Engineer: The target is a SinR family protein from Acinetobacter, with this sequence: MSYYTIMFETDDANFGRVEDAIHIVSKGHCQKIAHNFWVVNTIHPDAKKVRDYIKNYLKLDFDDKVFVVAVKEDESPWASWGLDKQVVDWLTSRP

The starting binder is an antibody Fv: VH: QVQLQQSGPRLVRPSQTLSLTCAISGDSSESEVNVDSWIRQSPSRGLEWLGRTLPGSPEFNKYAVSVESRITVNPDTSRNQFTLQLNSVTPEDTALYYCARISYNLFDPLLFFYWGQGTLVTVSS VL: QSALTQPASVSGSPGQSITISCTGTSSNIGGNSWVHWYQQHPDKAPKVLLYEDSKRPSGVSSRFSGSKSGNTASLTISGLQAEDQADYHCQSYSSDSRAVFGGGTKLTVL

Where does it sit on the target?

Analyst: On a surface of helices and loops, where the target's I24, I43, Y53 and Y57 offer hydrophobic packing and R17, D20, K27 and K59 supply charges. Binder residues carry a VH or VL label, target residues carry none, and numbering is sequential along each chain. All structures and changes in binding here come from computation, not measurement.

Engineer: With the starting design as the template, what does VH F60D + VL N32D + VL S97I do?

Analyst: Predicted binding is greatly reduced. In the template, VH F60 rests on H23, VL N32 hydrogen-bonds with R17 and K59, and VL S97 with D20. The mutant has no reliable pose, so losing the ring or the hydroxyl is only a possible cause.

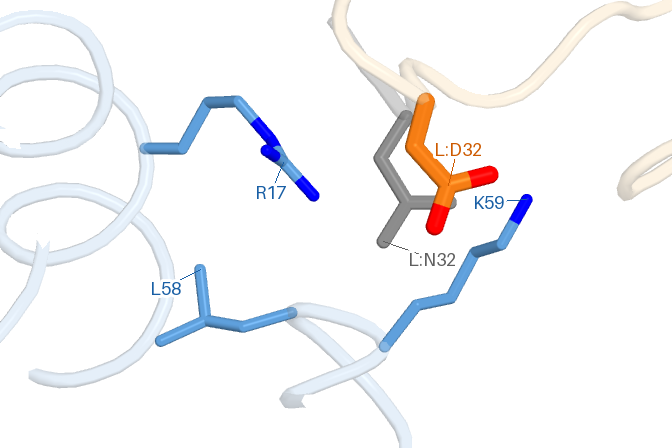
VL N32D is overlaid on the earlier pose near R17, L58 and K59, with the old side chain gray, the new one orange and target residues blue. Throughout, dashed lines are the polar contacts of just the one model drawn; the text follows the consensus of the predictions, so the two can differ.

Engineer: And VH E59G + VH P109Y + VL S97T?

Analyst: This mutant is predicted to bind more tightly and becomes the template. In CDR-L3, VL T97 keeps serine's hydrogen bond to D20 and, with its extra methyl, packs against G16, R17, D20 and L58. In CDR-H3, VH Y109 hydrogen-bonds to D52, where proline had no lasting contact. VH 59 has no stable contact either way. The pose also shifts, bonding VH S57 to H23, so no single mutation can take the credit.

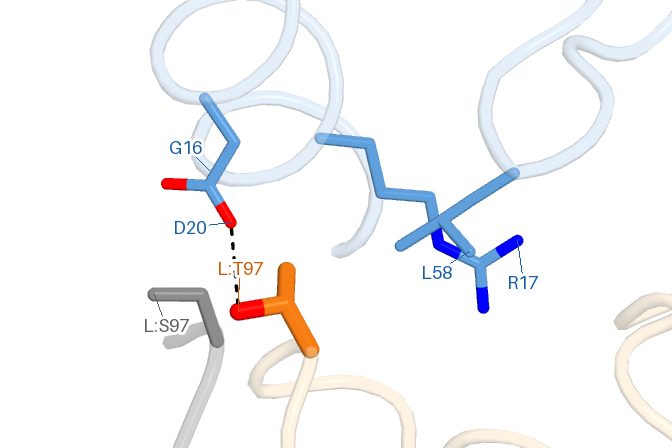
VL S97T is shown with G16, R17, D20 and L58.

Engineer: What about VL W34Y, in the framework?

Analyst: It is expected to hurt. Tryptophan hydrogen-bonds to the backbone of N56 and Y57 and lies against L58 and K59. The smaller tyrosine keeps only the Y57 bond and the K59 contact, while several VH contacts rearrange. That thinner coverage may be the cost in this template, which keeps tryptophan.

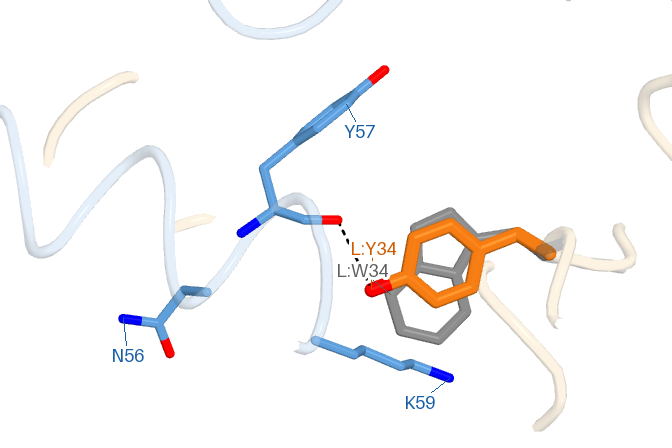
VL W34Y appears beside N56, Y57 and K59, with the old binder overlaid on the new pose.

Engineer: How does VL N32G fare?

Analyst: Predicted binding is reduced. This CDR-L1 asparagine hydrogen-bonds to K59 and packs against it, whereas glycine only grazes L58 and K59. Removing the amide probably deprives the lysine of a useful polar partner.

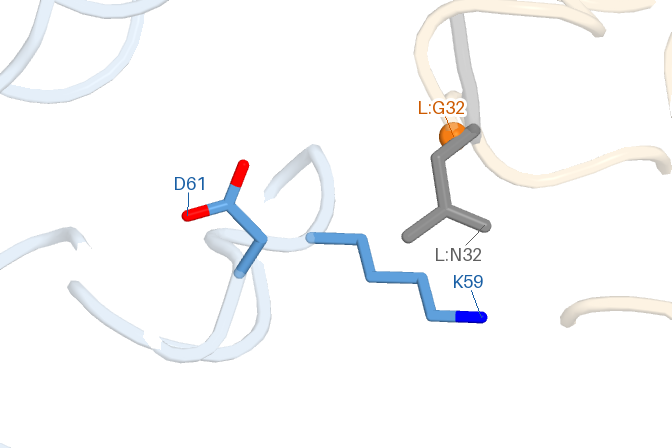
VL N32G is shown with K59 and D61.

Engineer: And VL T97E?

Analyst: It is predicted to bind far more weakly. Threonine sits against G16, R17 and L58 and hydrogen-bonds to D20. The mutant cannot be placed with confidence, but a longer, negative side chain would plausibly crowd this spot and repel D20.

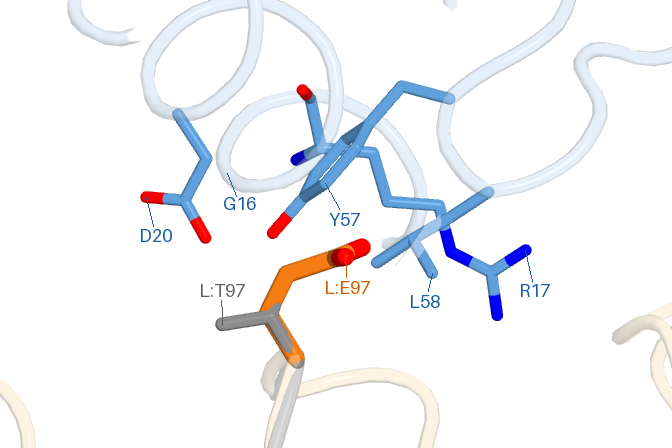
VL T97E is overlaid on the earlier pose among G16, R17, D20 and L58.

Engineer: What happens with VH E32R + VH L106K + VL S95F?

Analyst: Predicted binding is sharply reduced. In the template, the VH E32 backbone bonds to K27, VH L106 nestles against V25, H44 and Y53, and VL S95 skims A13 and R17. No dependable pose emerges for the mutant. Putting lysine's charge into a largely hydrophobic patch is one suspect, though the mutations are not separated.

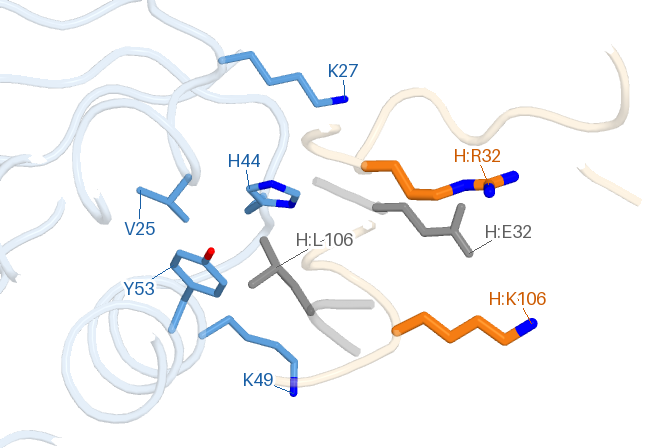
VH L106K + VH E32R are overlaid on the earlier pose near V25, K27, H44, K49 and Y53.

Engineer: What about VH P55A, in CDR-H2?

Analyst: Predicted binding is improved, and this becomes the template. Proline only brushes K27 and G28, and alanine only K27, so direct contact explains little. The pose shifts: VH F60 and VH Y104 gain I24, VH L54 moves from I24 to H23, and VH V33 leaves V25 and Y53. Releasing proline's backbone constraint may let the loop settle better.

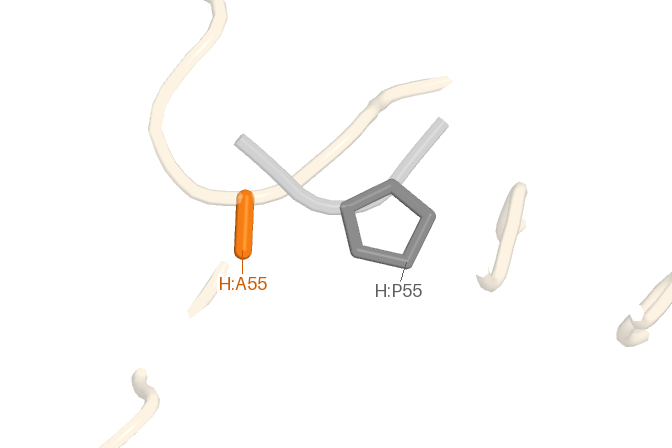
VH P55A is shown with no target residue near enough to draw.

Engineer: And VH F112K + VL W34Y + VL Y93T?

Analyst: Together they are expected to help, and all three enter the template. In CDR-L3, VL T93 makes a backbone hydrogen bond to R17 that tyrosine lacked. VL Y34 still lies against Y57, L58 and K59 but loses tryptophan's bond to the Y57 backbone. VH 112 has no lasting contact before or after. Elsewhere, VL S27 bonds to R17 in place of VL G31, VL N32 gains N14, and VL T97 loses its bond to D20. The benefit may come from this reorganized polar network.

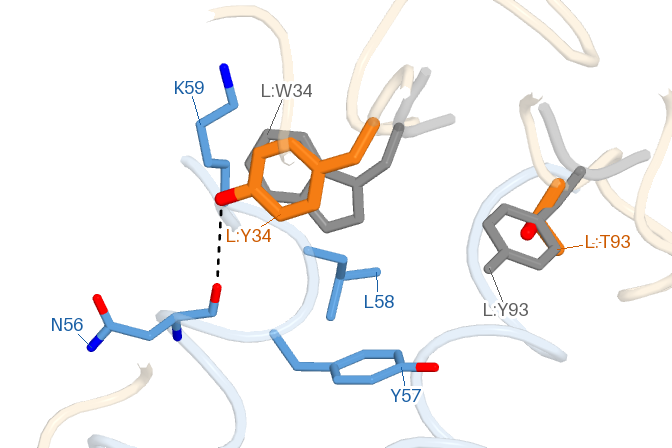
VL W34Y + VL Y93T are shown with N56, Y57, L58 and K59.

Engineer: How does VH E32Q fare?

Analyst: The mutant is predicted to bind more weakly. Both versions of this CDR-H1 residue merely graze K27, but VH V35 loses I24 and VH S57 loses H23 and G28, despite new contacts from VH L54 and VH A55. Glutamate may also attract K27 at a distance, which a neutral amide cannot match.

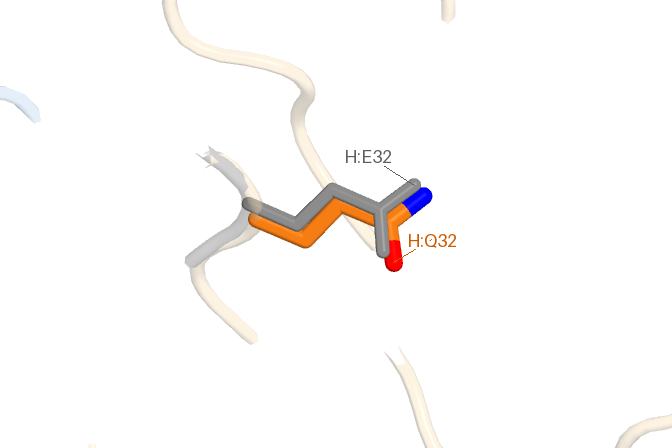
VH E32Q is shown with no target residue within drawing range.

Engineer: What does VH F60H + VH L106Q + VL S95I do?

Analyst: It is expected to hurt badly. In the template, VH F60 covers D20, H23 and I24, VH L106 meets I24, I43 and Y53, and VL S95 touches A13. The mutant's placement is uncertain. Making two hydrophobic partners of I24 more polar could be responsible, as could the added bulk beside A13.

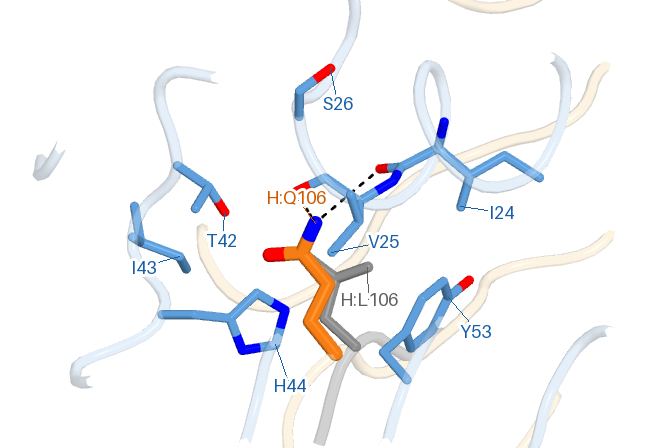
VH L106Q is shown with I24, V25, I43, H44 and Y53.

Engineer: And VH G56S + VH F60V + VL S33T?

Analyst: Predicted binding is greatly reduced. Two marginal contacts become closer, as VH S56 bonds to the K27 backbone and VL T33 leans on R17. However, VH V60 reaches only H23, giving up D20 and I24, while VH V35 loses I24 and VH S57 its bond to H23. Losing the broad aromatic ring may outweigh the gains, though it is not isolated here.

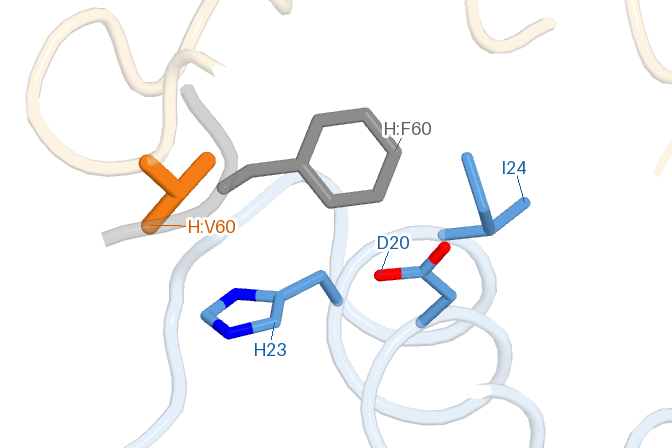
VH F60V is shown with D20, H23 and I24.

Engineer: What about VH Y109K?

Analyst: Predicted binding is essentially unchanged, so the template keeps tyrosine. Its ring lies against Y53 and N56, while lysine hardly reaches N56. Either that packing contributes little, or a new backbone hydrogen bond between VL N32 and K59 compensates.

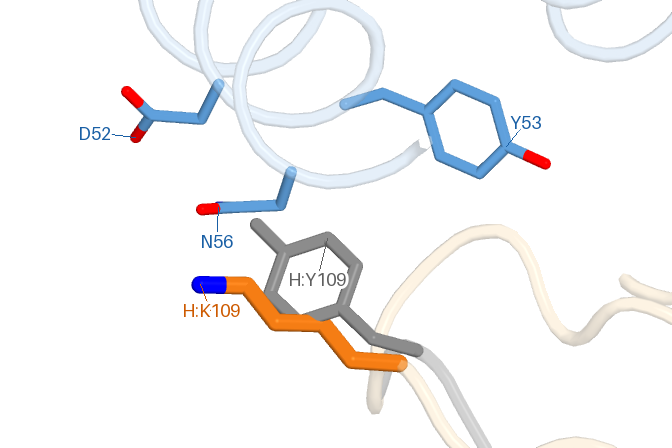
VH Y109K is shown with D52, Y53 and N56.

Engineer: And VL T93D?

Analyst: It is predicted to bind much more weakly. The backbone bond to R17 survives and little changes elsewhere, so the contacts do not explain a loss this large. One possibility is that a carboxylate is costly to shield from water here, even with an arginine nearby.

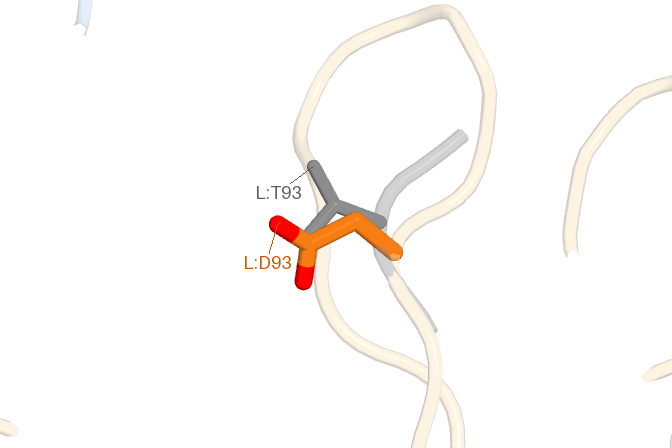
VL T93D is shown with no target residue close enough to draw.

Engineer: What happens with VH G59L + VL N28W + VL T97Q?

Analyst: Predicted binding is strongly reduced. VH L59 and VL W28 lose their predecessors' faint contacts with H23 and R17, respectively, while VL Q97 keeps threonine's packing against G16 and D20. VH V35 and VH S57 lose their hold on I24, H23 and G28. All three side chains grow, so they may displace the loops.

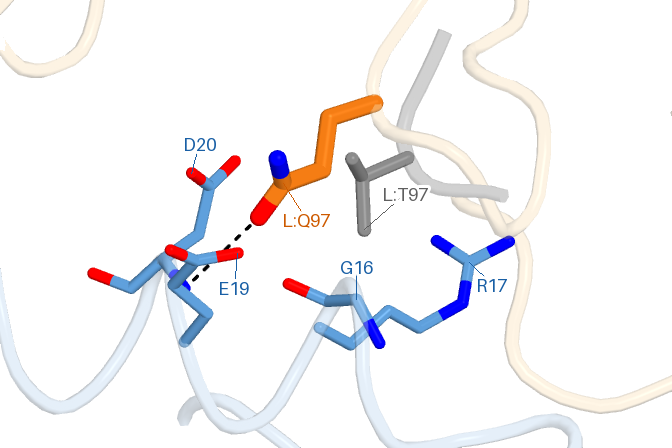
VL T97Q is shown with G16, R17, E19 and D20.

Engineer: How does VH Y104D fare?

Analyst: This mutation is expected to hurt. The CDR-H3 tyrosine packs against I24 and Y57, whereas aspartate leaves both to touch and hydrogen-bond with Y53. The new polar bond apparently does not repay the lost hydrophobic packing.

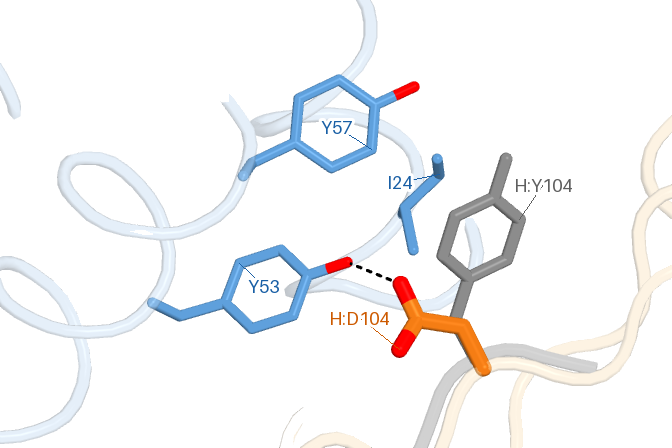
VH Y104D is shown with I24, Y53 and Y57.

Engineer: And VH S31N + VH G59W + VL T93Y?

Analyst: Predicted binding is reduced. VH 31 still only skims K27 and I43, and VH 59 still brushes H23, now with Q86 too. VL Y93 loses threonine's backbone bond to R17, and VL N32 loses N14, although VL G31 and VL S33 pick up R17. This partly reverses the earlier reorganization, which suggests a role for VL T93 without proving it.

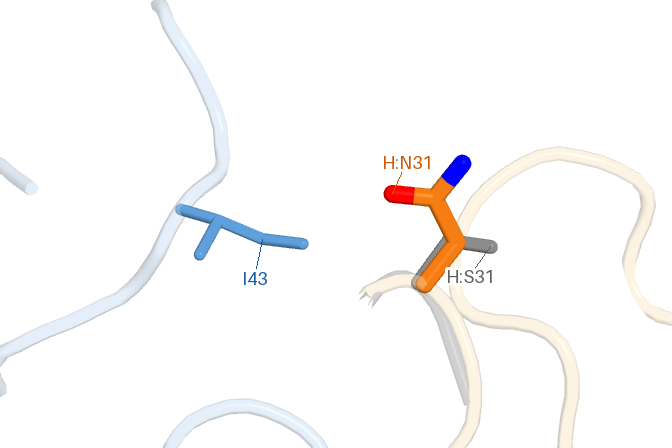
VH S31N is shown with I43.

Engineer: What about VL Y34W?

Analyst: Predicted binding is about the same, and tyrosine stays. Tryptophan trades packing against Y57 for a bond to its backbone, and both rings cover L58 and K59. The earlier preference for tryptophan therefore seems to depend on the surrounding residues and pose. Tyrosine is also unlikely to be what helped in the triple mutant that brought it in.

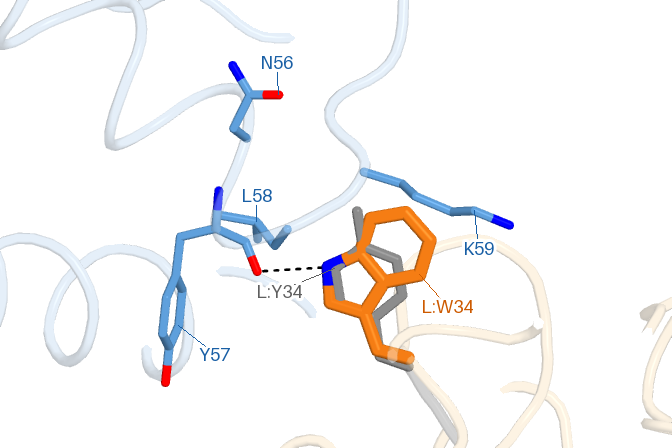
VL Y34W is shown with N56, Y57, L58 and K59.

Engineer: And VH A55G?

Analyst: The mutant is predicted to bind far more weakly. Alanine's light touch on K27 disappears, VH V35 loses I24, VH S57 loses G28, and VH F60 loses D20. Since alanine outperforms both proline and glycine, loop shape is the likely issue: proline may be too restrictive and glycine too flexible.

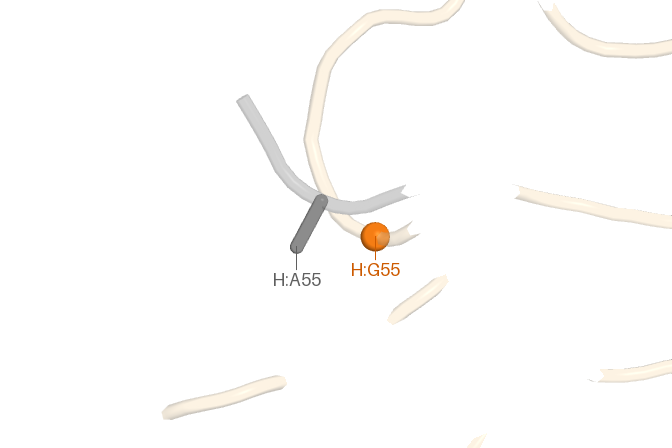
VH A55G is shown with no target residue near enough to include.

Engineer: Which design is best overall?

Analyst: The one carrying VH P55A + VH E59G + VH P109Y + VH F112K + VL W34Y + VL Y93T + VL S97T. It is predicted to bind far more tightly than the start, with a confidently modelled interface: VH: QVQLQQSGPRLVRPSQTLSLTCAISGDSSESEVNVDSWIRQSPSRGLEWLGRTLAGSPGFNKYAVSVESRITVNPDTSRNQFTLQLNSVTPEDTALYYCARISYNLFDYLLKFYWGQGTLVTVSS VL: QSALTQPASVSGSPGQSITISCTGTSSNIGGNSYVHWYQQHPDKAPKVLLYEDSKRPSGVSSRFSGSKSGNTASLTISGLQAEDQADYHCQSTSSDTRAVFGGGTKLTVL

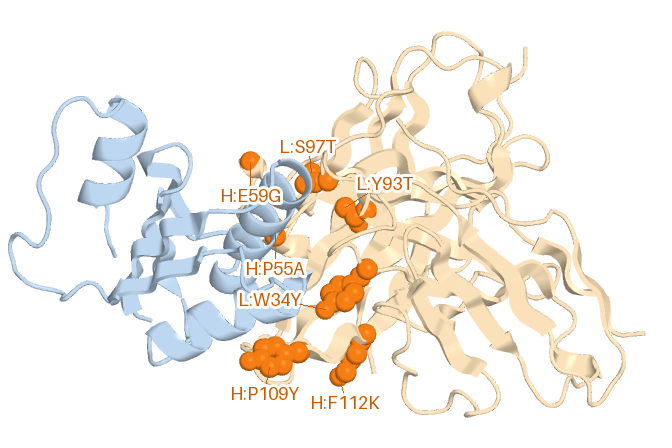
The whole final complex is shown with the target pale blue, the binder pale orange and side chains that differ from the start as orange spheres.

Engineer: What does this target want from a binder?

Analyst: The predictions favor hydrophobic cover over I24 and its neighbors: an aromatic ring at VH 104 and, judging from combined mutants, phenylalanine at VH 60 and leucine at VH 106. Around K59, they favor asparagine at VL 32 and an aromatic at VL 34, where either tyrosine or tryptophan serves in the final design. The salt bridges from VH R52 to D20 and VL D53 to K59 appear in both starting and final models, but no mutant tests them.

Near R17 and D20, the favored design has small, neutral threonines at VL 93 and VL 97. Residues with little direct contact matter too, with alanine preferred at VH 55 and glutamate at VH 32, whereas VH 109 tolerates lysine. The predictions argue against acids at VL 93, VL 97 and VH 104, glycine at VH 55 or VL 32, and giving up hydrophobic packing for an extra hydrogen bond.